The target is the bacterial cell division protein ZapB: MADLSIIVSEIELKLRKLIDEKNQLAVENKRLAEANKALDEENLALRRSAGELQDKINKSTIVNALDNEGELEEGRKLIQELVREIDRCVSILNSKE

The starting design is an 84-residue minibinder: SEKRAIRIEIILLLLKQVRQLLEIIAVPAAGPSEKNKKLLKALSKEFLDTAKELRKVVAKSDSDDDPRILNAIDKSEAAVKKAN

Computed backbone of the complex, before any changes:
Amino acid sequence: MADLSIIVSEIELKLRKLIDEKNQLAVENKRLAEANKALDEENLALRRSAGELQDKINKSTIVNALDNEGELEEGRKLIQELVREIDRCVSILNSKE
Amino acid sequence: SEKRAIRIEIILLLLKQVRQLLEIIAVPAAGPSEKNKKLLKALSKEFLDTAKELRKVVAKSDSDDDPRILNAIDKSEAAVKKAN
């Protein structure tokens, strides 16, 4: 007869432990999701900064080339590349209709 | 000259923005996430703004390449607006 009361108490203790574990995992899951989001934002910001630095380097190289009569070819290559990349972008966008 | 340098700077910026757009749109198997939708919209706005600036600079120039650039810009503006 007393065994039933003990069994019920043990079940209640185990359920409380399981609820605590669930709550701890939910908190950790939320923390990891927030950290993942923050890392994605930082990754994007770093890629933008790297691109800006590369553009500054390319601009300096091309501007210096344009100041020399024999190096106008660099400007033409840049324009050709811009048109080519735009055409790729347009093609993909139109195919996704 | 100063006008050539400004034109080159805008072309470089536009090239960067197109490459950023390509990174987002080139993955056909992945469904759009809310993050990618917002990013596409922001990058499209930046691209359209930069294209407007290039039109202003090109309108003041007599370069042989201007018709090719303007045509590509027209196509891209139409496609970008349609995708948003």

The site is a mostly helical stretch of ZapB, from Asp40 to Glu97, that mixes charged and nonpolar side chains. All structures and binding changes here come from a computer model that scores predicted interfaces, not from measurement. Each trial alters the working design, the best so far, and is compared with it.

Trial 1 makes R7F and K16R in the binder's first helix and D65T in its third. The starting design has no reliable placement on ZapB, so the old residues have no known partners. What follows?

Prediction: The changes are expected to enhance affinity, and all three enter the working design. The binder now has a defined position, with Phe7 against ZapB's Ile79 and Arg16 lying on Gly51 and forming a salt bridge with Asp55. Thr65 makes no lasting contact. A nonpolar pairing and a charge pairing plausibly anchor the first helix, though no single change can be credited.

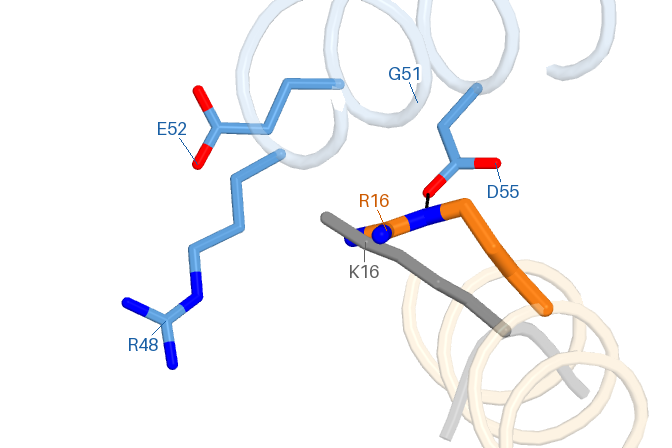
K16R near ZapB's Arg48, Gly51, Glu52 and Asp55, with the old side chain in gray, the new one in orange and target residues in blue. These views use one predicted model apiece and draw its polar contacts as dashes; the description keeps to bonds found in a majority of the models.

Trial 2 combines L22K, K35R and R68K. The binder's Leu22 rests on ZapB's Glu85, Arg88 and Cys89, Lys35 in the second helix pairs with Asp40, and Arg68 in the third grazes Gln80 and Val83. How does the variant fare?

Prediction: Predicted affinity is much lower, and the model cannot place the binder reliably. Two changes conserve charge and one adds a charge, but this trial cannot separate their effects.

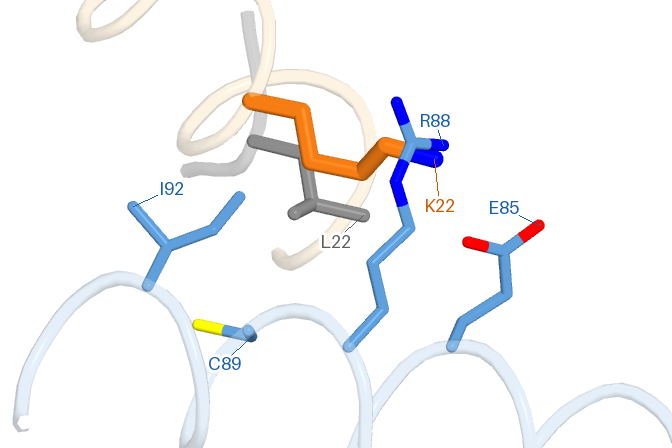
L22K, overlaid on the earlier pose, beside ZapB's Glu85, Arg88, Cys89 and Ile92.

Trial 3 makes N36G in the second helix, where the binder's Asn36 has no steady partner on ZapB. What is the effect?

Prediction: The variant is far inferior by the score, with no dependable pose. Contacts do not explain this. Glycine is flexible and may destabilize the helix.

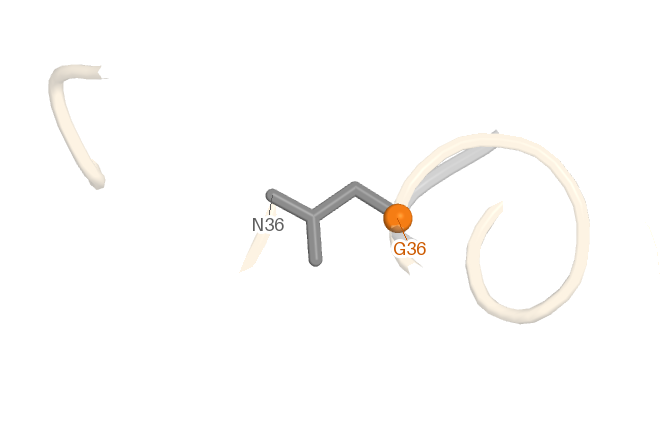
N36G, overlaid on the earlier pose, with no target residue near enough to draw.

Trial 4 makes L21F in the first helix, where Leu21 just brushes ZapB's Cys89. What does an aromatic ring do here?

Prediction: It is expected to reduce affinity sharply, and the binder's placement becomes uncertain. The light contact offers little explanation, but a rigid, bulkier ring may not fit where leucine does.

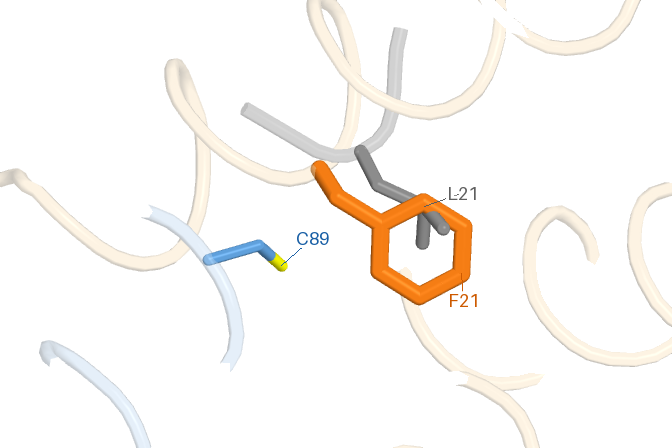
L21F beside ZapB's Cys89.

Trial 5 brings together E23Y, K35R and K75F. The binder's Glu23 and Lys35 form salt bridges with ZapB's Arg47 and Asp40, respectively, while Lys75 in the third helix skims Val90. What happens?

Prediction: Predicted affinity is far lower, and no clear pose emerges. Tyrosine cannot replace the charge pairing with Arg47, which is a possible cause, although Phe75 may also contribute.

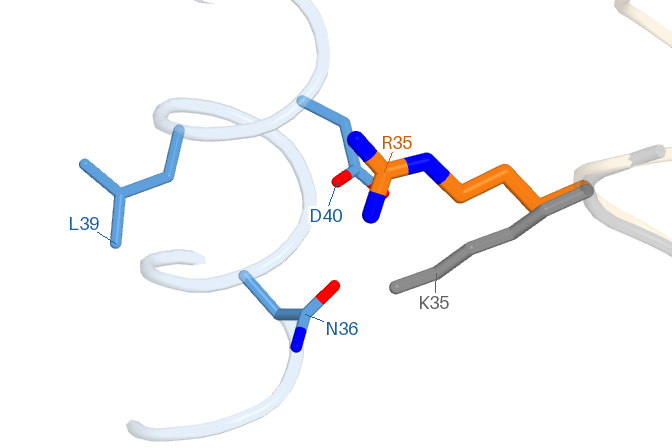
K35R, overlaid on the earlier pose, near ZapB's Asn36, Leu39 and Asp40.

Trial 6 makes E2R, K35R and E46D. The binder's Glu2 has no regular target contact, Lys35 pairs with ZapB's Asp40, and Glu46 in the second helix pairs with Arg48. How does this set compare?

Prediction: Predicted affinity is about the same, and the working design stays. Arg35 keeps the bridge to Asp40 and adds a hydrogen bond to ZapB's Asn36, while Asp46 still reaches Arg48. Arg2 finds no partner, and the binder's Ser1 loses its hydrogen bond to Asp67. Keeping both charge pairs probably explains the tie, which also suggests K35R alone does not account for trials 2 and 5.

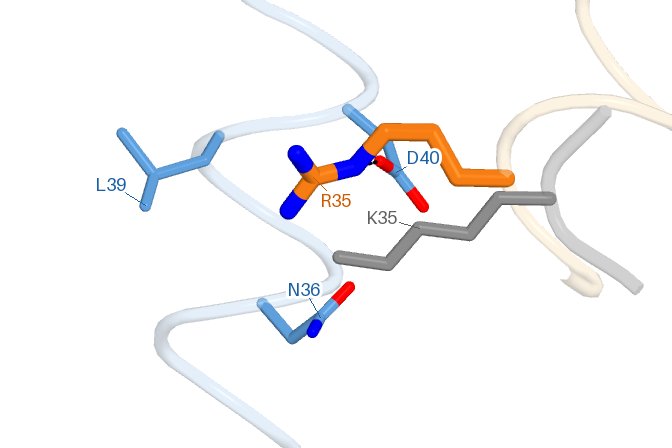
K35R with ZapB's Asn36, Leu39 and Asp40.

Trial 7 makes L12A in the first helix. Leu12 nestles among ZapB's Asn58, Lys59, Ile62 and Leu78. What does a smaller side chain do?

Prediction: The change is expected to reduce affinity, and the pose is no longer trustworthy. Alanine's methyl group is probably too short to fill the space that leucine occupies.

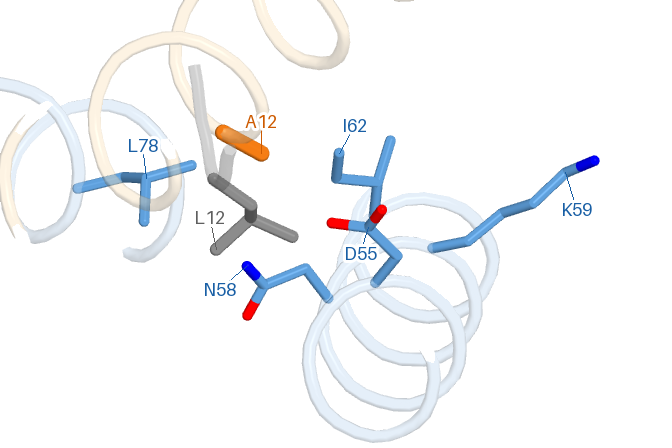
L12A among ZapB's Asp55, Asn58, Lys59, Ile62 and Leu78.

Trial 8 combines L21W, E46Y and K82N. The binder's Leu21 lightly touches ZapB's Cys89, Glu46 pairs with Arg48, and Lys82 in the third helix pairs with Glu97. What is the result?

Prediction: By the score this variant is far inferior, and it lacks a settled position. It removes the charges behind both salt bridges and, like trial 4, puts a large ring at position 21. Any of these could be responsible.

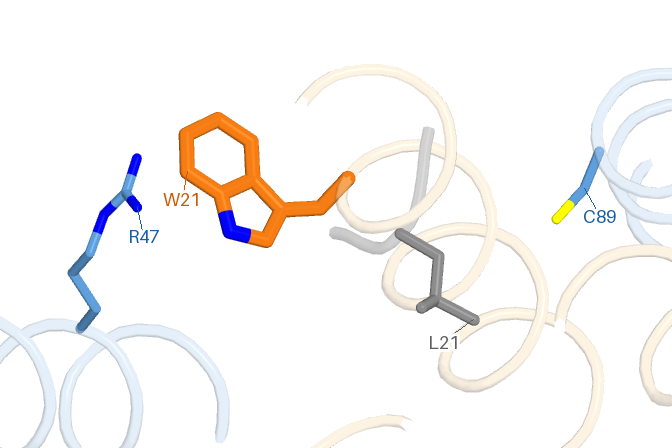
L21W, overlaid on the earlier pose, with ZapB's Arg47 and Cys89.

Trial 9 makes A5Q, E46N and K75E. Ala5 in the first helix has marginal contact with ZapB's Lys59 and Val63, Glu46 bridges to Arg48, and Lys75 grazes Val90. Where does predicted affinity go?

Prediction: It is much lower, with no reliable pose. Asparagine resembles the aspartate tolerated in trial 6 but lacks its charge, so losing the attraction to Arg48 may matter. The other changes remain suspects too.

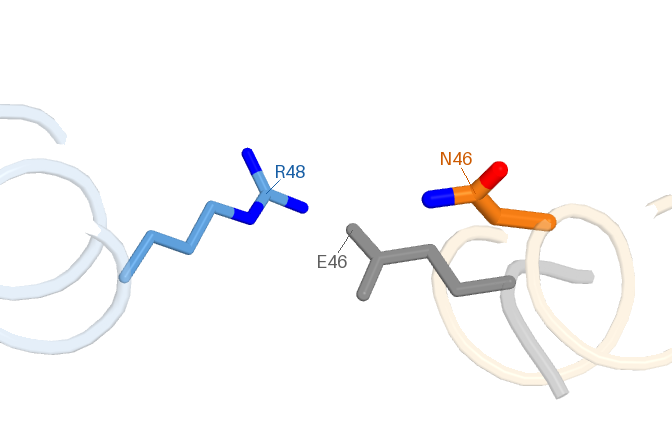
E46N, overlaid on the earlier pose, beside ZapB's Arg48.

Trial 10 combines E9L, K35L and L39D. Glu9 in the first helix forms a salt bridge with ZapB's Lys59, Lys35 pairs with Asp40, and Leu39 in the second helix leans on Leu44. What comes of swapping charged and nonpolar residues?

Prediction: The set is expected to reduce affinity greatly, and the model finds no firm placement. Each change plausibly mismatches its partner, since the leucines cannot form salt bridges and aspartate suits a nonpolar neighbor poorly.

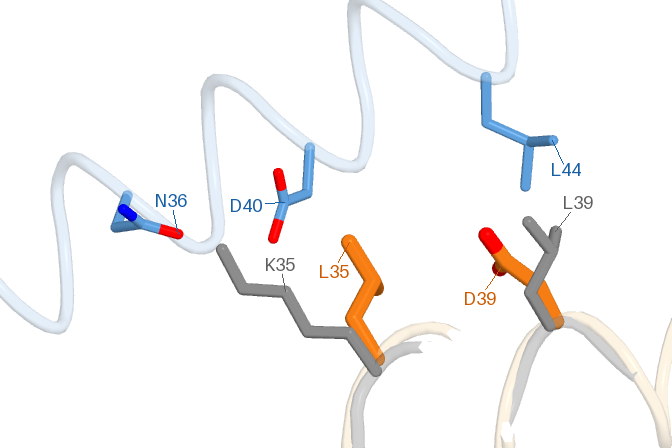
K35L and L39D, overlaid on the earlier pose, near ZapB's Asn36, Asp40 and Leu44.

Trial 11 makes E9R alone, at the glutamate that lies against and pairs with ZapB's Lys59. What does reversing the charge do?

Prediction: Predicted affinity is far lower, and the pose becomes uncertain. Arginine likely turns attraction to Lys59 into repulsion. Together with trial 10, this suggests that the current pose favors an acid here.

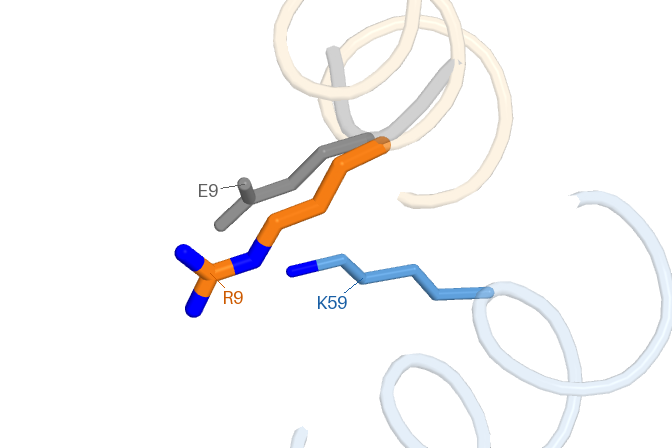
E9R beside ZapB's Lys59.

Trial 12 makes R4Q, R19N and E46Q. In the first helix, Arg4 brushes ZapB's Leu66 and Arg19 forms salt bridges with Glu81 and Glu85. Glu46 pairs with Arg48. How do neutral amides compare?

Prediction: They are far inferior by the score and leave the binder without a dependable position. Amides can hydrogen bond but cannot form salt bridges, a likely cost at positions 19 and 46, though neither is tested alone.

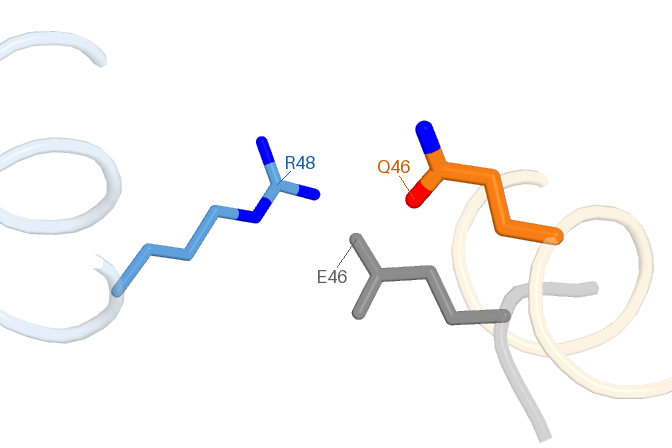
E46Q, overlaid on the earlier pose, beside ZapB's Arg48.

Trial 13 makes L22K by itself. Leu22, in the first helix, sits against ZapB's Glu85, Arg88 and Cys89. What is the effect?

Prediction: The change is expected to enhance affinity greatly, and it joins the working design. Lys22 still lies along Glu85 and Cys89 and now forms a salt bridge with Glu85. The pose shifts: the binder's Arg4 gains a bridge to Asp67 and Phe7 reaches Gly75 and Arg76. In exchange, Ser1 loses its hydrogen bond to Asp67, Ile8 leaves Leu78, and Glu9 stops resting on Lys59.

Lysine probably suits this spot because its hydrocarbon stem preserves packing while its tip meets the acid. The loss in trial 2 therefore seems to arise from the accompanying changes or from the combination.

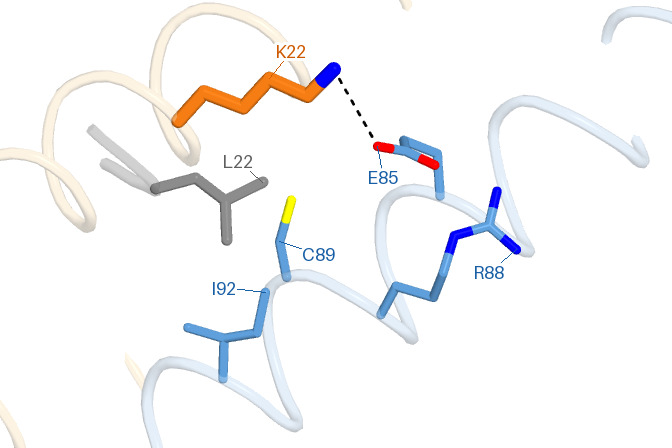
L22K with ZapB's Glu85, Arg88, Cys89 and Ile92.

Trial 14 combines R16K, P28V and R68K. The binder's Arg16 pairs with ZapB's Asp55, Pro28 in the loop after the first helix has no stable contact, and Arg68 skims Gln80 and Val83. What follows?

Prediction: Predicted affinity is lower. Lys16 and Lys68 keep the old contacts, Val28 touches Lys96, and the binder's Glu46 settles against Arg48. However, the backbones of its Ile25 and Val27 lose their hydrogen bonds to Lys96, and Lys82 no longer lies against Glu97. Proline may have held the loop in shape for those bonds, although its role is not isolated.

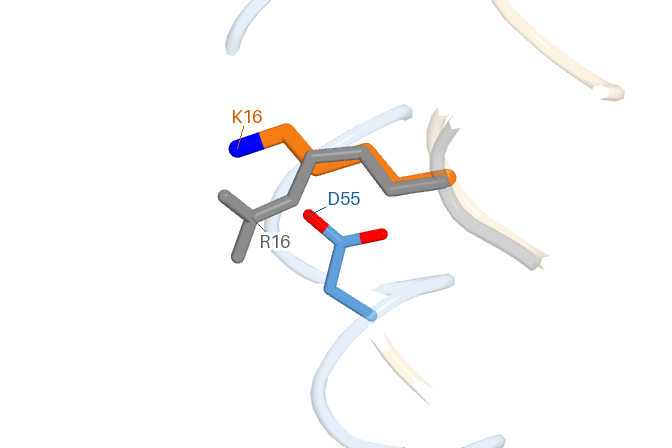
R16K beside ZapB's Asp55.

Trial 15 makes L15H, K35P and R68H. Leu15 in the first helix contacts ZapB's Asn58, Ile62 and Leu82, Lys35 bridges to Asp40, and Arg68 grazes Gln80 and Val83. How does this variant fare?

Prediction: It is inferior by the score. His15 keeps the same neighbors, Pro35 loses Asp40, His68 only brushes Val83, and the binder's Thr65 gains contact with Ile79. The lost salt bridge, a proline within a helix, or a polar ring in a largely nonpolar patch could each contribute.

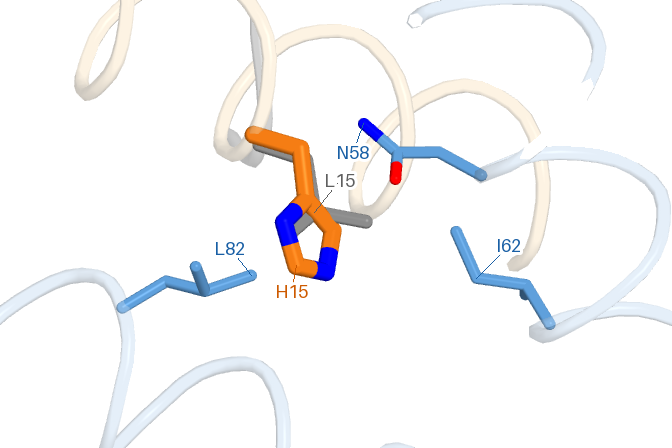
L15H among ZapB's Asn58, Ile62 and Leu82.

Trial 16 makes F47L in the second helix, where the binder's Phe47 has no sustained contact with ZapB. What happens?

Prediction: The change is expected to reduce affinity severely, and no reliable pose remains. Target contacts do not account for this. The ring may support the packing of the binder's own helices.

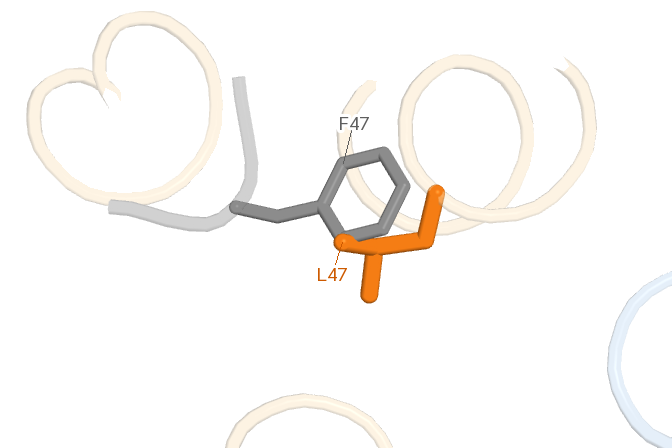
F47L, overlaid on the earlier pose, with no target residue within drawing range.

The best design overall comes from trial 13 and carries R7F, K16R, L22K and D65T. Its predicted affinity is far higher than the starting design's, and its interface is modelled with confidence: SEKRAIFIEIILLLLRQVRQLKEIIAVPAAGPSEKNKKLLKALSKEFLDTAKELRKVVAKSDSDTDPRILNAIDKSEAAVKKAN

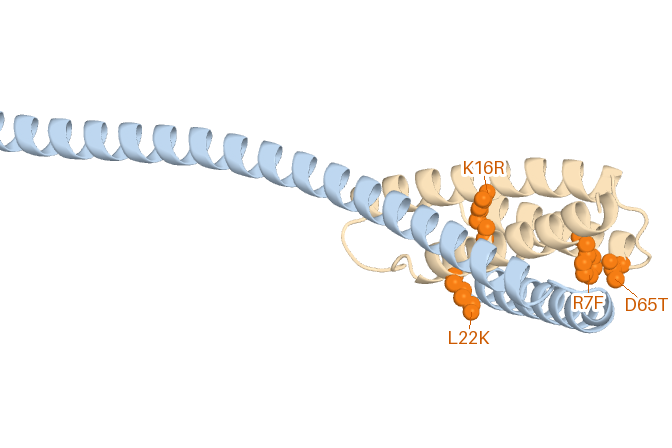
The whole final complex, with ZapB in pale blue, the binder in pale orange and side chains that differ from the start as orange spheres.

Against ZapB, the predictions favor a long first helix with a nonpolar face. The binder's Phe7, Ile8, Ile11, Leu12, Leu14 and Leu15 cover the patch around the target's Ile62, Leu78, Ile79 and Leu82. Further along, Val18, Leu21, Ile24 and Ile25 cover Ile86, Cys89, Ile92 and Leu93, and the backbone at positions 25 and 27 hydrogen bonds to ZapB's Lys96.

They also favor complementary charges around that face. Basic binder residues meet ZapB's acids: Arg4 with Asp67, Arg16 and Arg19 with Asp55, Lys35 with Asp40, Lys82 with Glu97, and Lys22 with Glu85, the site of the only gain traced to a single change. The binder's acidic Glu23 meets Arg47, and Glu46 meets both Arg47 and Arg48.

The predictions disfavor shrinking the binder's Leu12, placing a large ring at position 21 and, at least in the earlier pose, putting a positive charge at position 9. Removing the charge at 35 or 46 also accompanies losses, though always alongside other changes. Finally, they favor keeping the binder's Asn36 and Phe47, which appear to matter without steadily touching the target.